# Tuning a minibinder against a SnoaL-like domain

The target is a SnoaL-like domain-containing protein from Bacteroidota, and the sequence shown may be one domain of it. The binding site combines helices, strands and loops, with many aromatic side chains among its polar groups.

Target sequence: MTNDKFRIVFEKYLDAFAKESPAEQEQLLNSSVAEDVIFTNPGVDGRGRSSLLAHATGFQKKFPGGYFRVNWFRQQHGQLLSEWTQYDQQGQALFTAHSYGRLNEDGLLIHLAGFWADGAV

Starting binder, 70 residues: SGFADEARAFFERSDDPQAIIEVFRVVREQIDALRANPSPEGADYLRRLEEAIRAAQRRLFELGGDSRPA

Predicted structure:
């Protein structure tokens, strides 16, 4: 998979959190993460695309109209490292974080790990 | 100066992300204004506003961290 395709898949994953309807979120996750994806961040340690869909739905309930933008993206050997910023509906930058990801041979994310510290800006 | 302390206390106790974001925006506007016209007299107040912003970010993480992307 080319570098552009890895970034596109990761951005689809992030965009799933920005959609208001669970059906749109599910469509994006179906094309970006594996059914048995492992995902972790400081507050969660979960598994499965359906569990990840529930997280994305929960995000829109807590942050209506919120979205994410990639600041930089690197990849090597089927692994990615990225920095992204969370924005509110009006475009206010709220939070910046980092993700590690690993893709399978079909180009879907099979492992996602989010990293941030208290007060990261 | 009282505003920065009140904002920080609100951020640390609020359970409402939208209310936090609204106050965050007001604090951000004041930070932007102070950075656009820096002075020795405003430096401590700016530092306290920046600390309030970090408190807001921590609280938003606590309230929504398990709902964010990995």

The binder meets the site with its second and third helices and its C-terminal tail, residues 66 to 70. Each mutant is built on and compared with the template, the best design so far. All structures and binding effects here are calculated estimates that only experiments could confirm.

## 1. A70L

Predicted binding is unchanged by A70L. The binder's last residue keeps its backbone hydrogen bonds to target Y13 and S99, while leucine adds contact with target N41 and gives up A113. Binder P69 also loses touch with target W84, so the extra bulk seems to trade contacts without net gain. The template stays.

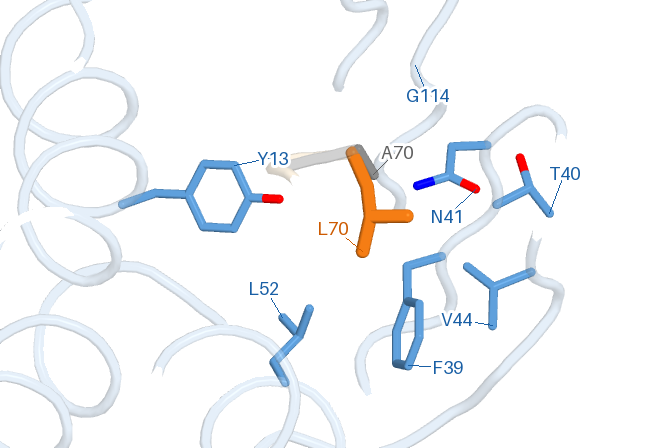
A70L near target Y13, F39, T40 and N41, with the old side chain gray, the new one orange and target residues blue. Dashes in these pictures mark polar contacts in a single prediction; the discussion ignores those that don't recur across predictions.

## 2. R25K

The calculation is indifferent to R25K, and arginine is retained. On helix 2, lysine reproduces the salt bridge to target D88 and the hydrogen bond to Q90, and also rests against Q92. Either long, positively charged side chain appears able to serve these partners.

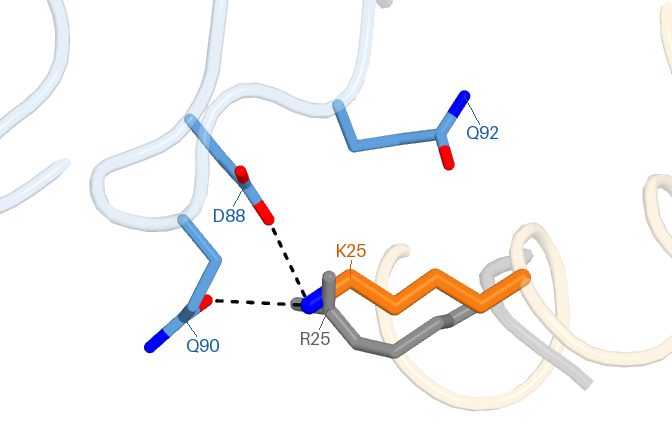
R25K beside target D88, Q90 and Q92.

## 3. R25V

R25V is expected to be a weaker binder and is set aside. The calculation cannot place this mutant reliably, so its contacts are unknown. Valine is short and uncharged, however, and cannot form arginine's bonds to target D88 and Q90. Together with the lysine result, this suggests that position 25 needs reach and positive charge.

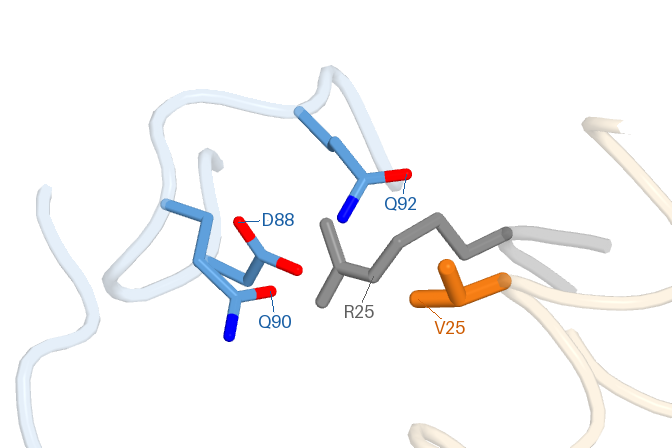
R25V with target D88, Q90 and Q92.

## 4. S67W/A70M

S67W/A70M leaves predicted binding about where it was. In the tail, serine touches target F59, whereas tryptophan spreads across H55, G58, F59 and K62. Methionine keeps alanine's contacts and adds target N41 and H55, while binder Q57 loses target V121. Covering more surface does not by itself improve a prediction, and neither mutation is kept.

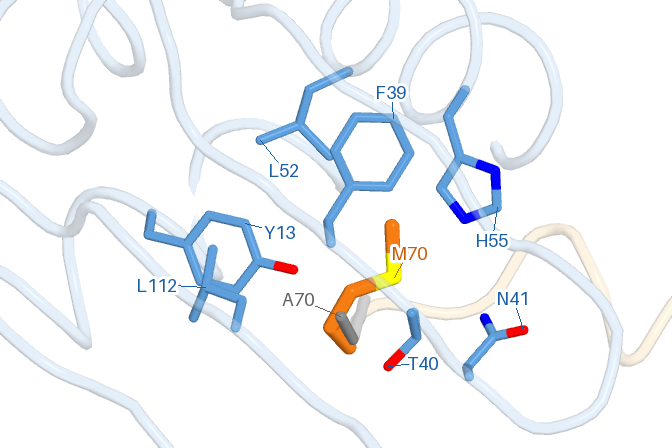
A70M among target Y13, F39, T40, N41, H55 and L112.

## 5. G64A/R68I

G64A/R68I is strongly favored by the calculation and becomes the template. On helix 3, glycine only grazes target K62 and F63. Alanine sits against F63 and makes a backbone hydrogen bond to K62, and it generally stabilizes a helix better than glycine does.

In the tail, isoleucine gives up arginine's hydrogen bond to target Q86 but keeps the backbone bond to N41 and the contacts with F95 and W116. A hydrocarbon side chain plausibly suits these aromatic neighbors better than a charge that must shed water to enter. Because the mutations arrive together, their shares of the gain are unknown.

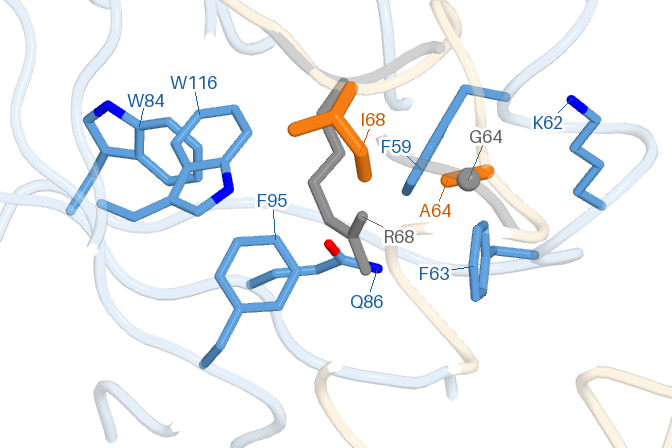
R68I and G64A with target K62, F63, Q86, F95 and W116.

## 6. Q57R/A70V

Predicted binding is reduced by Q57R/A70V, so the template stands. On helix 3, arginine keeps glutamine's hydrogen bond to the backbone of target L94 and adds one to A120, but no longer lies against V121. Valine at the tail's end gains target F39, T40 and N41. Meanwhile binder I68 loses its backbone bond to target N41, which may mean that the tail sits less well despite the added contacts.

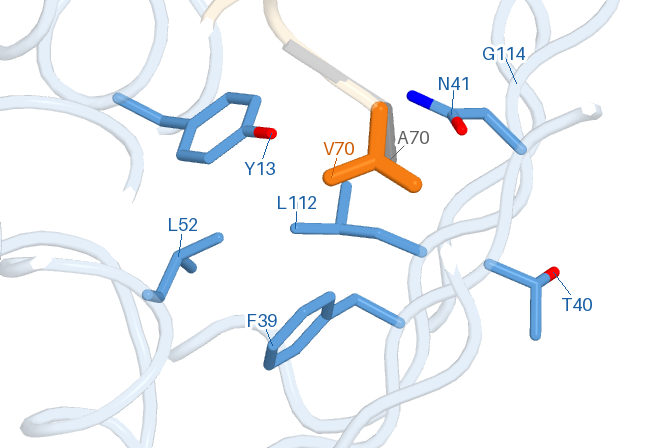
A70V near target Y13, F39, T40, N41 and L112.

## 7. Q57I/F61Y

The calculation disfavors Q57I/F61Y, and the pair is dropped. Isoleucine touches target F95 and V121 but cannot make glutamine's side-chain hydrogen bond to the L94 backbone. One helical turn along, tyrosine keeps phenylalanine's contact with target W116 and loses P42. Either the missing bond or the added hydroxyl could account for the decline.

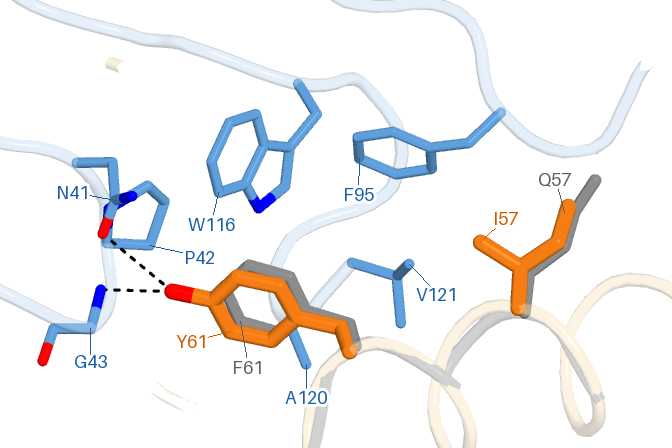
Q57I and F61Y with target P42, F95, W116 and V121.

## 8. R28A/A64I

R28A/A64I is expected to be a much weaker binder and is discarded. No dependable bound structure emerges for it. In the template, R28 on helix 2 only brushes target Q92 and V121, whereas A64 lies directly against target F63 and bonds to K62. Crowding by the branched isoleucine is therefore a reasonable suspect, although an effect of R28A cannot be excluded.

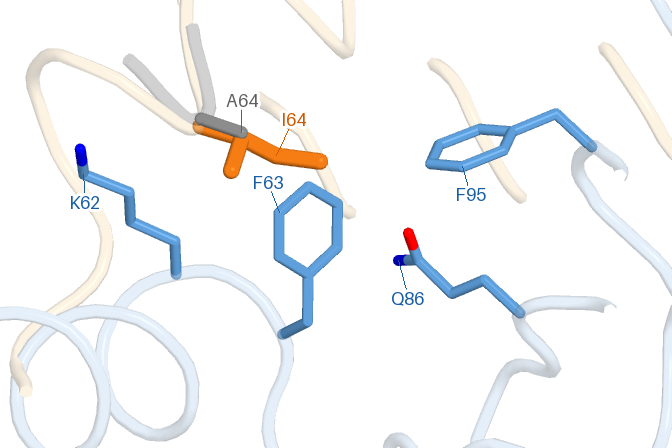
A64I laid onto the earlier design's pose, with target K62, F63, Q86 and F95.

## 9. F61L

F61L improves predicted binding and is carried forward. Phenylalanine on helix 3 contacts target P42 and W116, while leucine keeps W116 and exchanges P42 for F95. Binder S67 also gains contact with target G58. This lone mutation suggests that a smaller, flexible hydrophobic side chain fits the target's F95 and W116 better than another ring does.

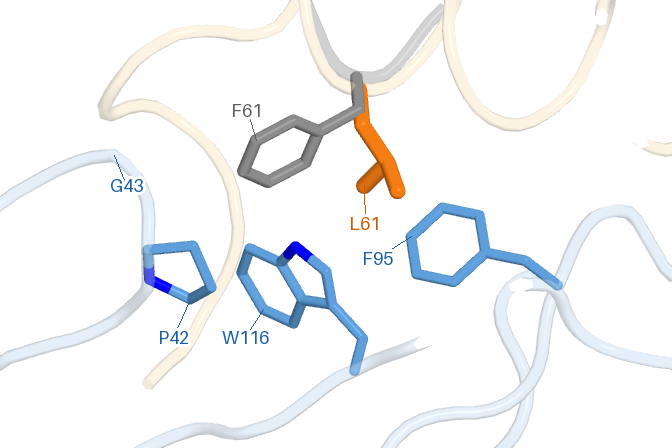
F61L beside target P42, G43, F95 and W116.

## 10. L63I/I68R

Predicted binding falls sharply with L63I/I68R, and the template is retained. Position 63 on helix 3 keeps its backbone hydrogen bond to target K62. Arginine at 68 recovers the bond to target Q86 but loses isoleucine's contacts with F59 and F95, and binder D66 loses its hydrogen bond to target H55. This agrees with mutant 5 in pointing to a nonpolar residue at 68, though the β-branched isoleucine at 63 may also strain the helix.

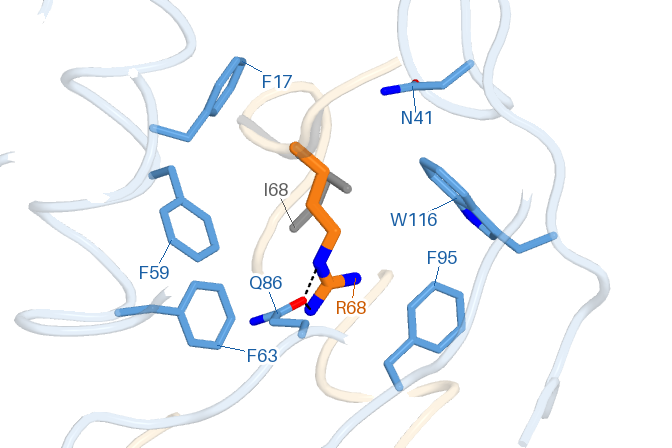
I68R among target N41, F59, Q86, F95 and W116.

## 11. F24L/Q57M

F24L/Q57M is strongly disfavored by the calculation and goes no further. On helix 2, leucine still reaches target Q92 but loses phenylalanine's contact with L94. Methionine lies against target L94, F95 and G119, yet cannot make glutamine's hydrogen bonds to the L94 and G119 backbone. Both mutations thus appear to loosen the hold around target L94, and new hydrogen bonds from binder I21 and R28 to target Q92 do not compensate.

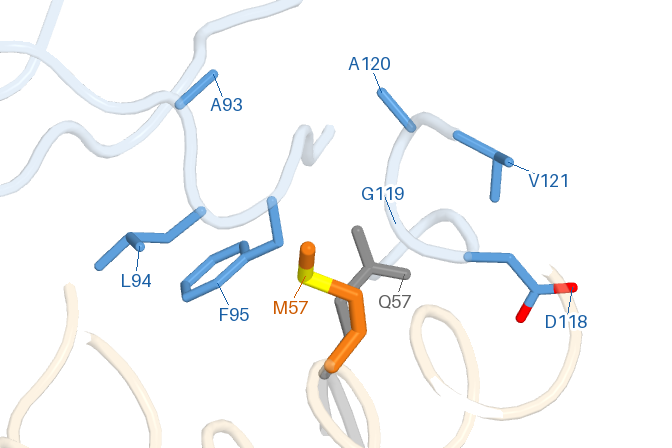
Q57M near target L94, F95 and G119.

## 12. A64D/I68E

A64D/I68E is expected to bind far more weakly and is not adopted. Aspartate forms a salt bridge with target K62 but loses alanine's backbone bond to it. Glutamate keeps isoleucine's neighbors, target F59, F95 and W116, which now surround a negative charge. Binder D66 also leaves target V44 and H55 and pairs with K62. The cost of burying a carboxylate among aromatic rings may outweigh the new salt bridges.

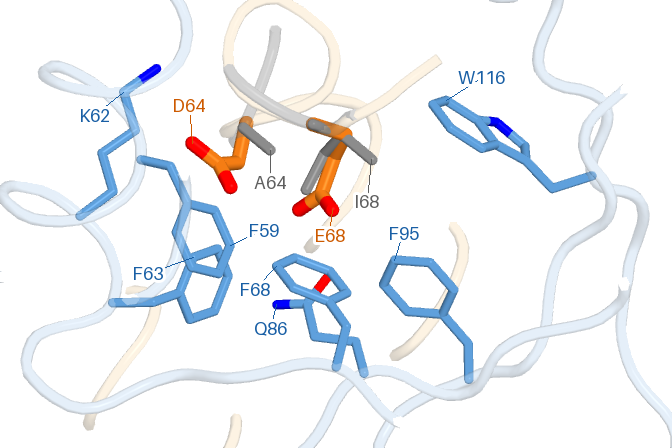
I68E and A64D with target F59, K62, F63, F95 and W116.

## 13. R28M/D32N

The calculation favors R28M/D32N, which becomes the new template. Both positions are on helix 2. Methionine gives up arginine's hydrogen bond to the backbone of target V121 and settles against Q92, while binder R25 gains close contact with target Q90 and Q92. Residue 32 has no lasting target contact as either aspartate or asparagine. A closer fit at this loop may explain the gain, but an indirect effect of D32N remains possible.

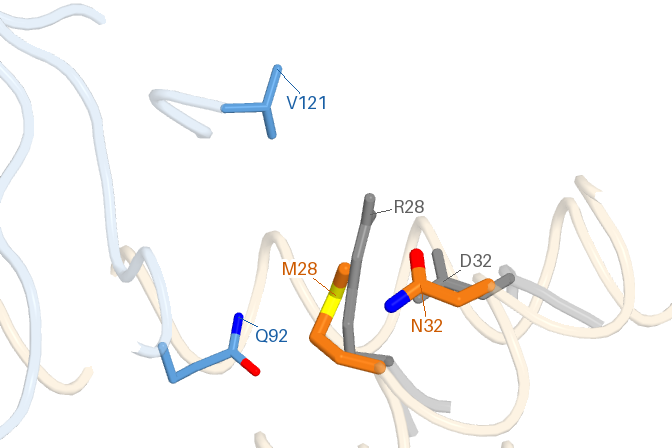
R28M and D32N with target Q92 and V121.

## 14. I21V/A55V

I21V/A55V makes no real difference to predicted binding, so the template stays. On helix 2, valine keeps isoleucine's contacts with target F63, D88 and L94. Position 55 on helix 3 has no persistent target contact before or after. Around target K62, hydrogen bonds from binder Q18 and A64 give way to a salt bridge from D66, apparently an even exchange.

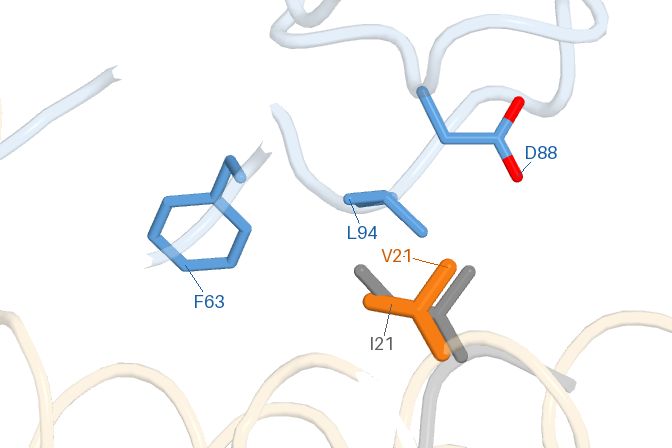
I21V against target F63, D88 and L94.

## 15. L63F/S67P

Predicted binding is greatly reduced by L63F/S67P, and both mutations are dropped. Phenylalanine keeps the backbone bond to target K62, but proline leaves serine's place against G58 and F59 and only skims K62. Binder A64, D66 and P69 lose hydrogen bonds to target K62, H55 and N41, respectively. Since tryptophan is tolerated at 67 in mutant 4, proline's rigid backbone is a likelier problem than its size, though L63F may contribute.

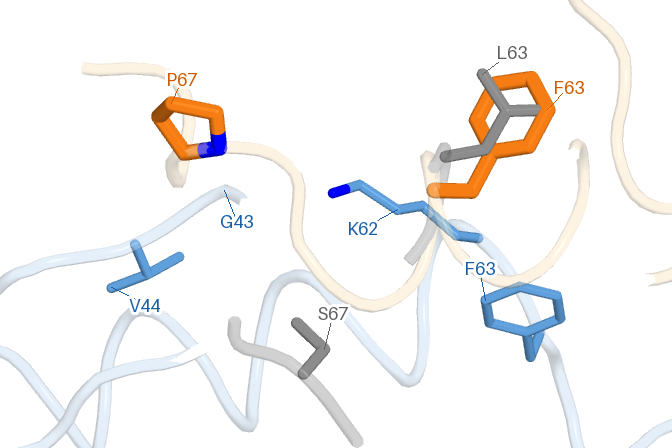
S67P and L63F, with the old binder laid onto the new pose, near target G43, V44, K62 and F63.

## 16. I21L/A70L

I21L/A70L is heavily disfavored by the calculation, leaving the template in place. Leucine at 21 loses target F63. Leucine at 70 gives up alanine's backbone bonds to target Y13 and G114 and moves among Y13, L14, F17, F68 and W84, the pocket that holds binder P69 in the template. This suggests that the tail has slipped out of register. A70L alone is neutral in mutant 1, so the loss may reflect I21L, the changed template or both.

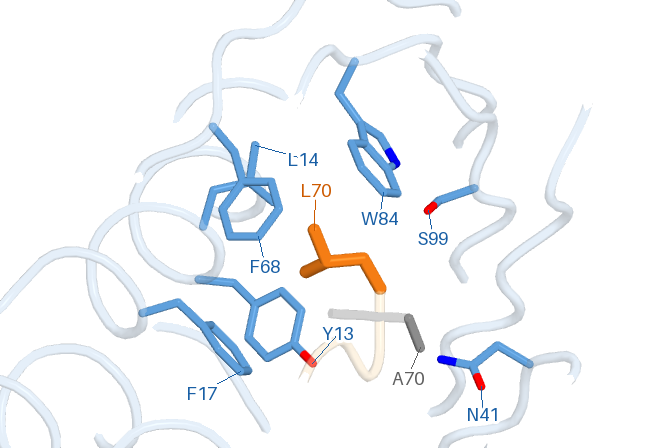
A70L among target Y13, L14, F17, F68, W84 and S99.

## 17. I21V

With I21V alone, predicted binding is unchanged, and isoleucine is kept. Valine again preserves the contacts with target F63, D88 and L94, and the bonds around K62 rearrange much as in mutant 14. The comparison implies that A55V has little effect there. Both β-branched residues at 21 reach target F63, whereas leucine in mutant 16 does not.

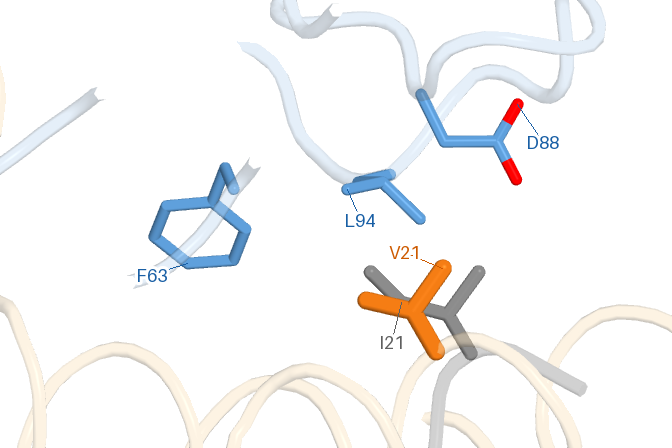
I21V with target F63, D88 and L94.

## What the target wants from a binder

The best design is mutant 13, which carries R28M/D32N/F61L/G64A/R68I. It is expected to be a much stronger binder than the starting design, and its interface is modelled with confidence.

Final sequence: SGFADEARAFFERSDDPQAIIEVFRVVMEQINALRANPSPEGADYLRRLEEAIRAAQRRLLELAGDSIPA

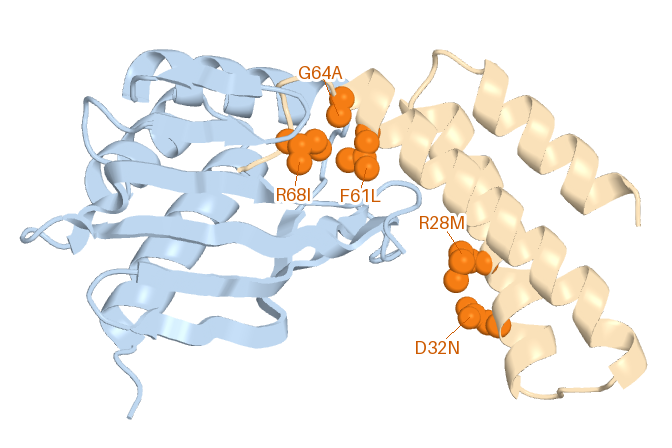
The whole final complex, with the target pale blue, the binder pale orange and side chains that differ from the start as orange spheres.

The predictions favor a tail anchored by backbone hydrogen bonds to target N41, Y13, S99 and G114, with binder D66 against target H55 and binder P69 in the largely aromatic pocket. They favor nonpolar isoleucine at binder position 68, and enlarging residue 70 brings no gain.

On binder helix 3, they favor leucine at 61 against target F95 and W116, small alanine at 64 against target F63, and glutamine at 57 bonding to the target L94 backbone. On helix 2, they favor isoleucine or valine at 21, phenylalanine at 24, arginine or lysine at 25 for target D88, and methionine at 28, tested only with N32.

The calculations argue against a short, uncharged residue at 25. With less certainty, because the evidence comes from paired mutations, they also argue against charge at 68, bulk or negative charge at 64, proline at 67 and replacing Q57.